# Side-chain replacements in a nanobody against a lipoyl-binding protein

The target is a lipoyl-binding domain-containing protein from Alphaproteobacteria.

Target sequence: MSKIKAITIPKWGIEMKKGTIGNWLVGVGETISNGDEIVEIETDKITNCFEATSDGKLIKVIANEGEELPVGHLIGLMSDEVVDEVEIEAFISNFMPPTFD

Starting nanobody, numbered sequentially along its chain: QVQLQESGGGLVQPGGSLRLSCAASGDVSRILFVGWYRQSPGKQRELVATIYGSGNTFHVYSVKGRFTISRENAKNAWYLQMNSLKPEDTGVYYCHANILTTPNSWGQGTQVTVSS

The two are predicted to dock like this:
């Protein structure tokens, strides 16, 4: 069981290939509740918010506002536990991107 | 600080191949992942492929099966092997190093032109 949960560009539809980071609605170190809107994702069709599926805190922003990235790319990290930089570095270094075909 | 230098771009016919190289210097031990990006005329810079420290890779759909990102740990170098090149692959290609605690680093880019 990993302490760290990845935030990635979501796949909201079969045709969605990429998304652009709008505003981060939660700052690093801020508490997240299940259902909270974390970050705006702009797509070809609409702008929508990525919603948290668990409680925790935003611990790292990896993709900055304005970056356009493909579905599944790592954009941030959250955790409901205290984690140090070594754990964060290991998680990112070993990250396994999801596959969508 | 990390410095990146791309090389290997050029002019190639459709169906041809190129291998791009990205050499890193400076505090290279803190690089967590490297991405190759490209910028076509009139468009935003877009990701092409990513390789993580573990060797896990990600390739965007448009280049899957044609491009392969790789790294050579002993040389602190990353590569993008580009096969079956198409005119739509034309652009400036950049490597990008993600570092947890400092601003990320970009190279200056290398031009790839695919035309008959």
């Amino acid at each position: 069981m990993s302490k760290i949960k990845a935030i990635t560009i979501p796949k909201w539809g079969i045709e969605m290939k990429k998304g652009t980071i709008g505003n981060w609605l939660v700052g690093v170190g801020e508490t997240i509740s299940n259902g909270d809107e974390i970050v705006e994702i702009e797509t070809d069709k609409i702008t929508n918010c990525f919603e948290a599926t668990s409680d925790g805190k935003l611990i790292k922003v990896i993709a900055n506002e304005g970056e356009e990235l493909p579905v599944g790319h790592l954009i941030g990290l959250m955790s409901d536990e205290v984690v140090d930089e070594v754990e964060i570095e290991a998680f990112i270094s070993n990250f396994m991107p999801p596959t969508f075909d | 600080q990390v410095q990146l230098q791309e090389s290997g771009g050029g002019l190639v016919q459709p169906g041809g191949s190129l291998r791009l190289s990205c050499a890193a210097s400076g505090d290279v031990s803190r690089i967590l992942f490297v991405g190759w990006y490209r910028q076509s005329p009139g468009k935003q810079r877009e990701l092409v492929a990513t390789i993580y420290g573990s060797g896990n890779t990600f390739h965007v759909y448009s280049v899957k099966g044609r491009f392969t990102i790789s790294r050579e740990n002993a040389k602190n170098a990353w590569y993008l092997q580009m096969n079956s090149l198409k005119p739509e692959d034309t652009g400036v290609y950049y490597c990008h190093a993600n570092i947890l605690t400092t601003p990320n680093s970009w190279g200056q880019g290398t031009q790839v032109t695919v035309s008959s």

Every structure and effect here comes from a computational prediction, with no experimental confirmation.

## Phe58Ile/Leu100Tyr

The first variant, Phe58Ile/Leu100Tyr, comes out far ahead of the starting nanobody in the prediction and becomes the working design. In CDR2, Phe58 rests against target Pro70 and Pro97. Isoleucine keeps both and adds Gly72 and His73, suggesting that a compact, branched side chain fits more snugly. Nanobody Tyr52 also gains target Leu74, although nanobody Leu47 and Asn56 lose some contact. In CDR3, Tyr100 keeps leucine's partners. Neither replacement can be credited alone.

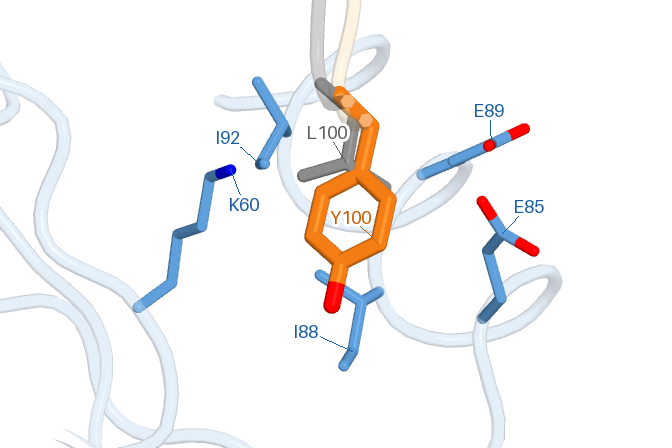
Leu100Tyr, with the old side chain gray, the new one orange, and target Lys60, Glu85, Ile88, Glu89 and Ile92 blue. Here and below, any dashes link polar atoms that lie close in one sampled model; the text goes by what most predictions agree on, which may be fewer bonds.

## Gly53Leu/Ile58Ser

With Gly53Leu/Ile58Ser, predicted binding is much weaker than for the working design. Leu53 touches target Ser93 but lacks glycine's backbone hydrogen bond to it. The small, polar Ser58 reaches only target Pro97, giving up Pro70, Gly72 and His73. Either loss could account for the drop.

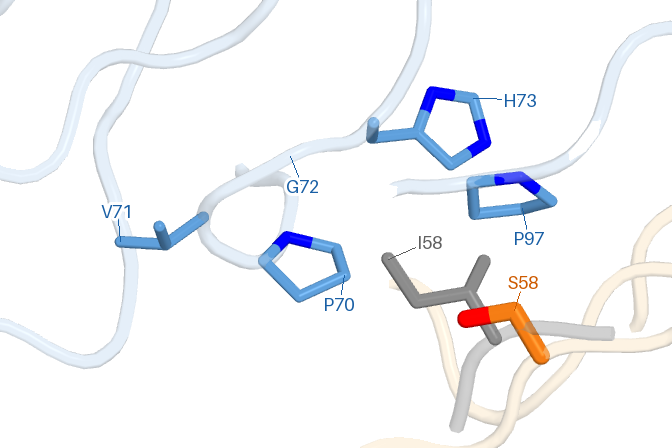
Ile58Ser beside target Pro70, Gly72, His73 and Pro97.

## Ile58Tyr/Tyr100Phe

Ile58Tyr/Tyr100Phe is expected to hurt greatly. Like the original phenylalanine, Tyr58 meets target Pro70 and Pro97 but misses Gly72 and His73, and nanobody Tyr52 parts from target Leu74. Phe100 preserves tyrosine's contacts, so the ring at 58 is the likelier cause.

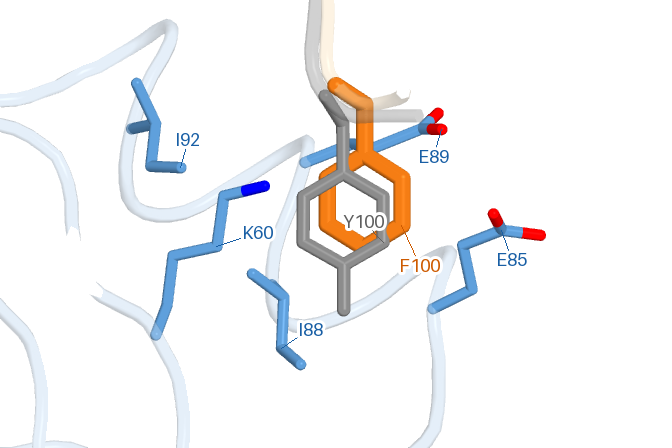
Tyr100Phe with target Lys60, Glu85, Ile88 and Glu89.

## Leu32Ile/Tyr100Gln

The Leu32Ile/Tyr100Gln variant is far inferior by the score. In CDR1, Ile32 still lies against target Glu89 and Ile92. Gln100 forms a hydrogen bond to target Glu85 but loses the backbone bond to Lys60 and the packing against Lys60, Glu85 and Ile88. A polar amide may cover the carbon-rich parts of these residues poorly.

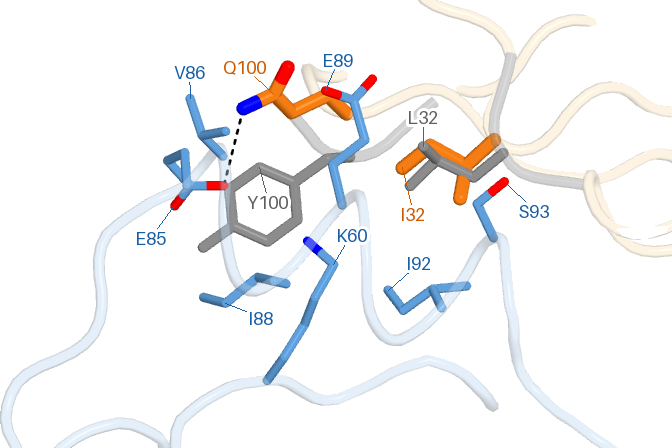
Tyr100Gln and Leu32Ile near target Lys60, Glu85, Ile88, Glu89 and Ile92.

## Thr50Val

Thr50Val is predicted to destabilize the complex. This CDR2 replacement swaps a hydroxyl for a methyl group, turning a hydrogen bond with target His73 into simple packing. Nanobody Tyr52 and Ser54 gain hydrogen bonds without making up the difference. Since the shape hardly changes, the hydroxyl itself probably matters.

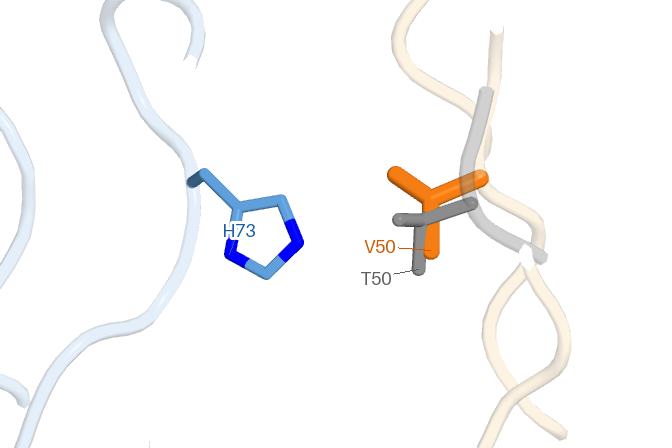
Thr50Val next to target His73.

## Asn98Phe

Asn98Phe is expected to help, and it joins the working design. Asn98 in CDR3 only grazes target Ile62, whereas phenylalanine settles against it. The gain belongs to this one replacement, and plausibly comes from covering a hydrophobic side chain with a nonpolar ring.

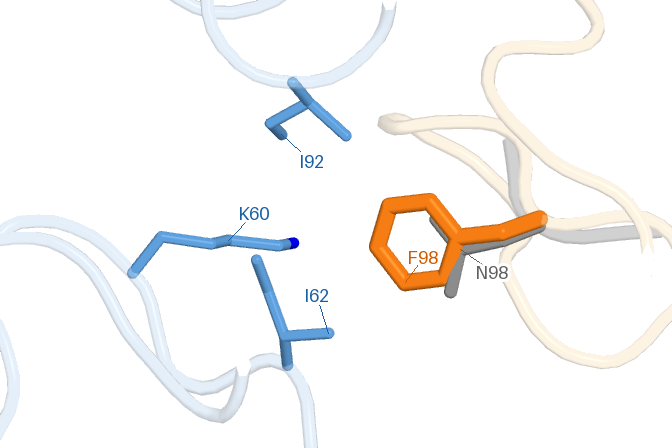
Asn98Phe with target Lys60, Ile62 and Ile92.

## Ser54Gly/Tyr100Leu

With Ser54Gly/Tyr100Leu, predicted binding is stronger, and both replacements are carried forward. Gly54 in CDR2 keeps the backbone hydrogen bond with target Ser93 but no longer touches Asn94. The restored Leu100 retains the packing against target Lys60, Glu85, Ile88 and Glu89, without the backbone bond to Lys60. Meanwhile, nanobody Tyr52 gains a hydrogen bond to the backbone of target Leu74. Glycine may let the loop seat better, but the contacts offer no clear explanation.

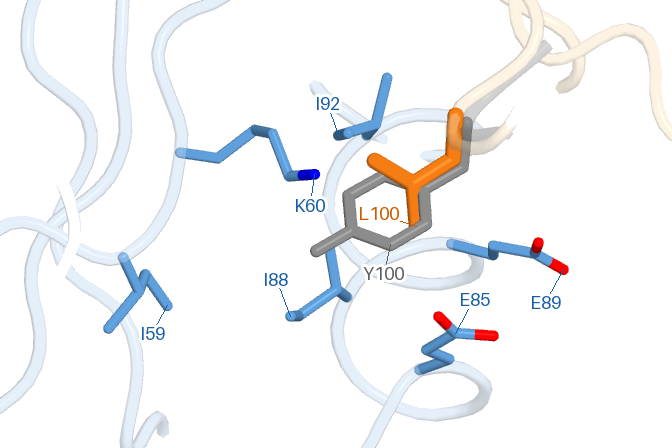
Tyr100Leu among target Lys60, Glu85, Ile88 and Glu89.

## Tyr52Glu/Thr57Val

Tyr52Glu/Thr57Val falls far behind in the prediction, and the nanobody cannot be placed reliably on the target. In the working design, Tyr52 bonds to target Leu74 and nestles against Leu74, Phe95 and Pro97, while nanobody Thr57 only brushes Pro97. Putting a charge in place of a ring on this hydrophobic patch is the more plausible problem.

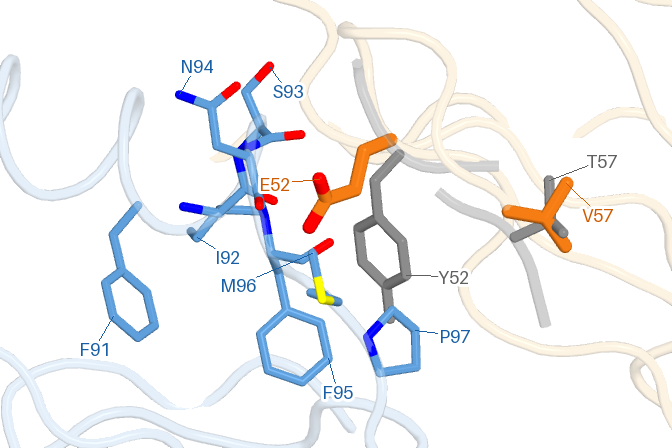
Tyr52Glu/Thr57Val laid onto the earlier design's pose, near target Ile92, Phe95 and Pro97.

## Leu32Arg/Asn56Trp

By the score, Leu32Arg/Asn56Trp is inferior. Arg32 keeps leucine's packing and adds a salt bridge to target Glu89 and a hydrogen bond to Ser93. In CDR2, Trp56 stays against target Met96 and Pro97 but loses asparagine's hydrogen bond to the Phe95 backbone. That loss, or the cost of drawing arginine out of water, may outweigh the new polar contacts.

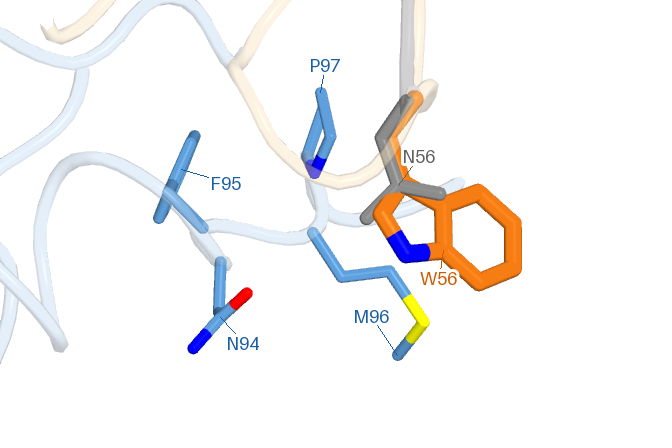
Asn56Trp alongside target Asn94, Phe95, Met96 and Pro97.

## Phe33Ile

Phe33Ile leaves predicted binding about the same and is not adopted. The CDR1 ring spans target Ile62 and Ile92, while isoleucine reaches only Ile92. Nanobody Phe98 also covers target Ile62 in the working design, which may make the loss tolerable.

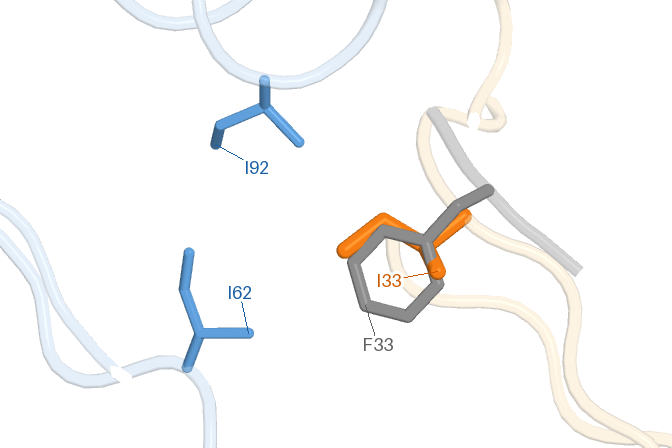
Phe33Ile with target Ile62 and Ile92.

## Leu32Tyr/Tyr52Glu

Leu32Tyr/Tyr52Glu is predicted to destabilize the complex severely, and no dependable binding geometry emerges. The variant alters both the leucine that lies on target Glu89 and Ile92 and the tyrosine that lies on target Leu74, Phe95 and Pro97. The repeated result with Glu52 points toward that replacement, though Tyr32 may contribute.

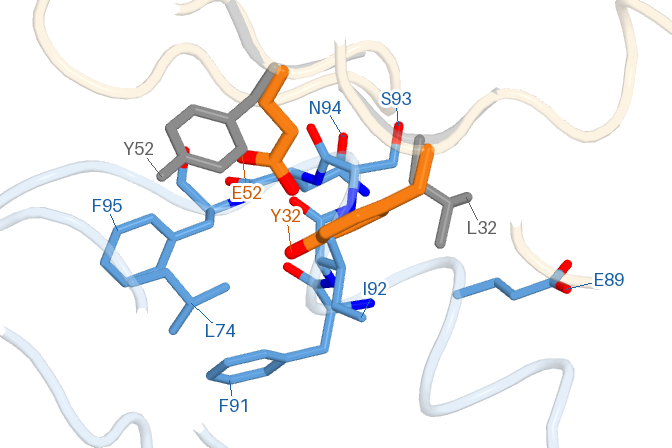
Tyr52Glu and Leu32Tyr laid onto the earlier design's pose, with target Leu74, Glu89, Ile92 and Phe95.

## Gly54Val/Phe98Asn

For Gly54Val/Phe98Asn, predicted binding is much weaker. Val54 keeps the backbone bond with target Ser93 and adds packing against Ser93 and Asn94. Asn98 lets go of target Ile62 and finds no lasting partner. Undoing the earlier gain at 98 probably explains part of the drop, and valine may also restrict the CDR2 loop.

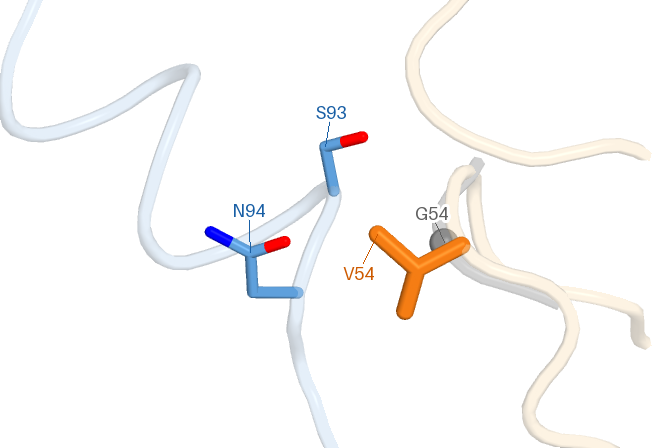
Gly54Val beside target Ser93 and Asn94.

## Thr50Tyr/Tyr52Trp

Thr50Tyr/Tyr52Trp is expected to hurt badly, leaving the modelled arrangement of the complex uncertain. The replacements remove the hydroxyls that bond to target His73 and the Leu74 backbone from their places. Both new side chains are larger, so crowding is a reasonable guess, but there are no trustworthy contacts to confirm it.

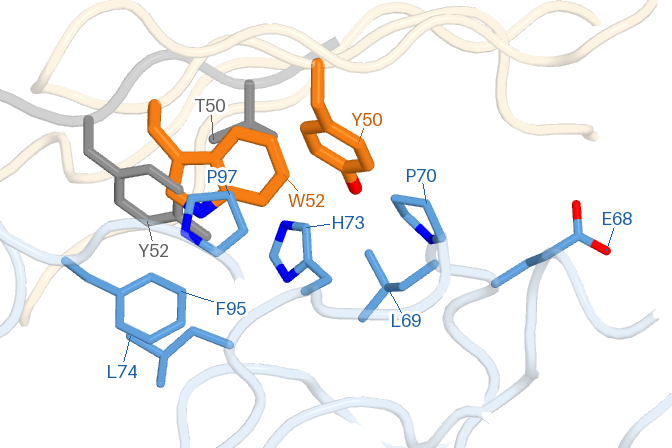
Tyr52Trp and Thr50Tyr near target Pro70, His73, Leu74, Phe95 and Pro97.

## Arg30Tyr

Arg30Tyr comes out roughly level in the prediction, so arginine stays. In CDR1, Arg30 forms a salt bridge with target Glu89, while tyrosine makes no consistent contact. The bridge seems to add little, perhaps because water competes well for both charges.

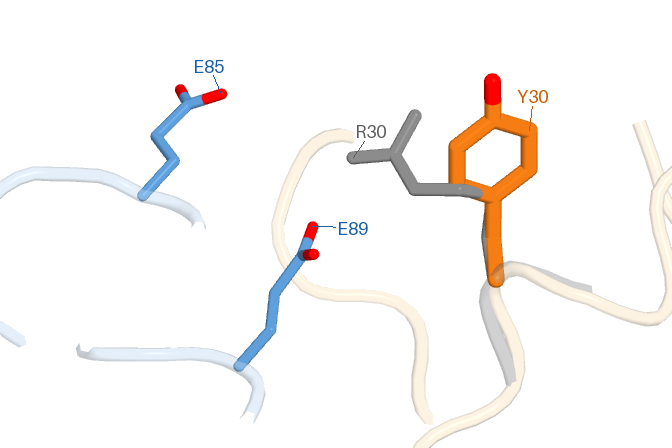
Arg30Tyr with target Glu85 and Glu89.

## Phe33Trp/Ile58Leu

The Phe33Trp/Ile58Leu variant is inferior by the score. Trp33 keeps target Ile62 and Ile92 and extends to His73. Leu58 holds most of isoleucine's partners but loses target Gly72, and nanobody Asn56 slips away from target Pro97. The branching at 58 may matter, or tryptophan may be too bulky at 33.

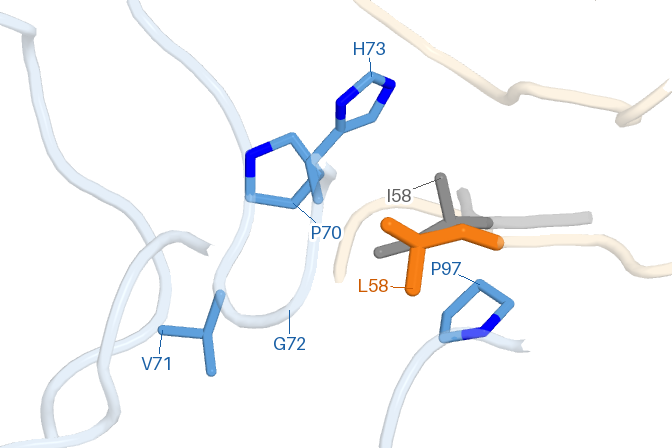
Ile58Leu against target Pro70, Gly72, His73 and Pro97.

## Ile58Asp/Thr101Val

Ile58Asp/Thr101Val comes out far behind in the prediction. Asp58 retains only target Pro97, and nanobody Tyr52 loses its hydrogen bond to target Leu74. CDR3 position 101 scarcely reaches target Glu85 with either side chain. The likelier cause is a short, charged residue where isoleucine provides nonpolar packing.

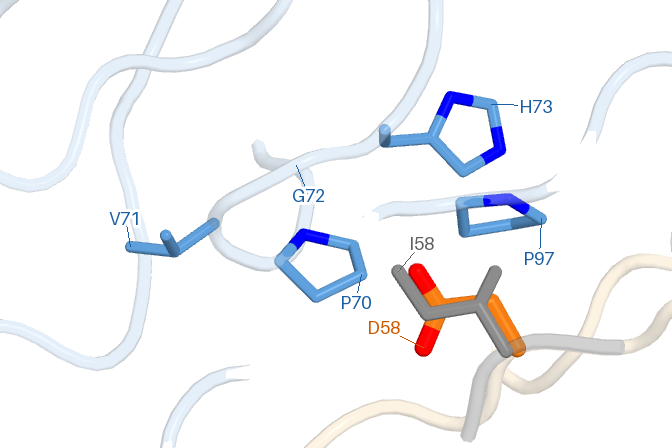
Ile58Asp near target Pro70, Gly72, His73 and Pro97.

## Arg30Tyr/Leu32His

With Arg30Tyr/Leu32His, predicted binding is weaker. Tyr30 again gives up the salt bridge to target Glu89. His32 keeps target Glu89 and Ile92 and adds a hydrogen bond to Ser93, while nanobody Leu100 loses target Glu85. Because Arg30Tyr alone is about neutral, suspicion falls on histidine, which may be too polar for leucine's place.

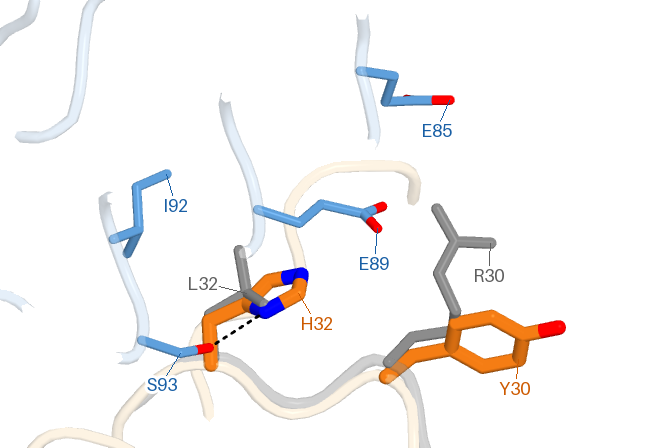
Leu32His and Arg30Tyr with target Glu85, Glu89, Ile92 and Ser93.

## Leu100Met

Leu100Met is expected to make little difference, and the working design keeps leucine. Met100 lies against target Lys60, Ile88 and Glu89, losing Glu85 but restoring the backbone hydrogen bond to Lys60. These small changes may cancel between two similarly sized nonpolar side chains.

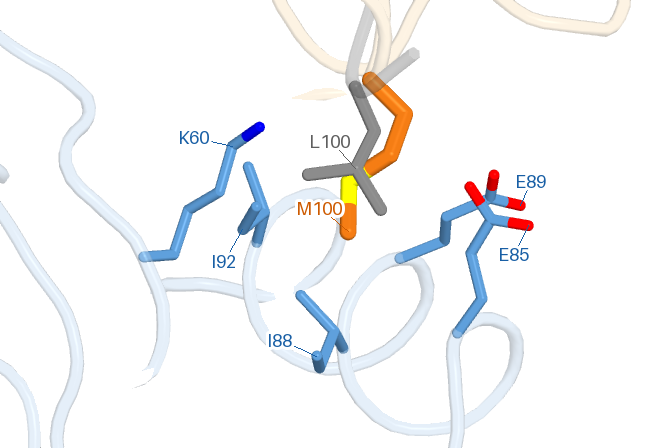
Leu100Met among target Lys60, Glu85, Ile88 and Glu89.

## Leu32Pro/Phe33His

Leu32Pro/Phe33His is predicted to destabilize the complex greatly. Both residues still touch target Ile92, but Pro32 loses target Glu89 and His33 loses target Ile62. New packing by nanobody Arg30 and Tyr52 does not compensate. Since Phe33Ile gives up the same Ile62 contact at little cost, proline's backbone constraint or histidine's polarity is a better explanation.

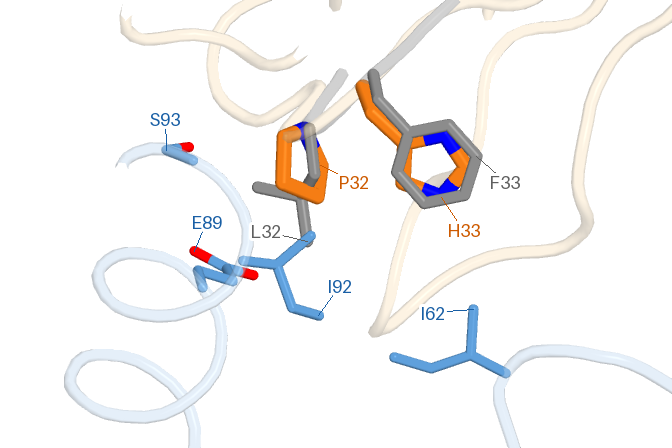
Leu32Pro/Phe33His beside target Ile62, Glu89, Ile92 and Ser93.

## The resulting design: Ser54Gly/Phe58Ile/Asn98Phe

The best design overall carries Ser54Gly/Phe58Ile/Asn98Phe, with position 100 back at its original leucine. It comes out far ahead of the starting nanobody in the prediction, and its interface is modelled with confidence.

Final sequence: QVQLQESGGGLVQPGGSLRLSCAASGDVSRILFVGWYRQSPGKQRELVATIYGGGNTIHVYSVKGRFTISRENAKNAWYLQMNSLKPEDTGVYYCHAFILTTPNSWGQGTQVTVSS

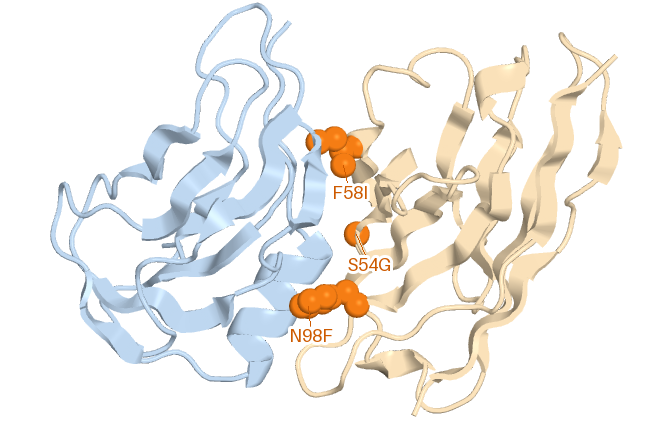
The final complex, with the target pale blue, the nanobody pale orange, and Ser54Gly, Phe58Ile and Asn98Phe marked by orange spheres.

## What this target wants from a binder

The predictions favor nonpolar packing supported by well-placed hydrogen bonds. In CDR2, they favor Ile58 against target Pro70, Gly72, His73 and Pro97, Tyr52 against target Leu74, Phe95 and Pro97, and the Thr50 hydroxyl on target His73. Nanobody Gly53 and Gly54 pair their backbones with target Ser93, and nanobody Asn56 bonds to the backbone of target Phe95.

In the other loops, they favor Phe98 on target Ile62, Leu32 on target Glu89 and Ile92, and leucine or methionine at 100, between target Lys60 and the helix bearing Ile88. Nanobody position 33 accepts phenylalanine or isoleucine, and the Arg30 salt bridge appears dispensable.

The predictions disfavor negative charge at nanobody positions 52 and 58, aromatic or small polar residues at 58, extra bulk across 50 and 52 or at the glycines, and polar residues or proline at 32. These cautions rest on paired replacements, so they are less certain than the preferences for Thr50 and Phe98, which are each tested alone.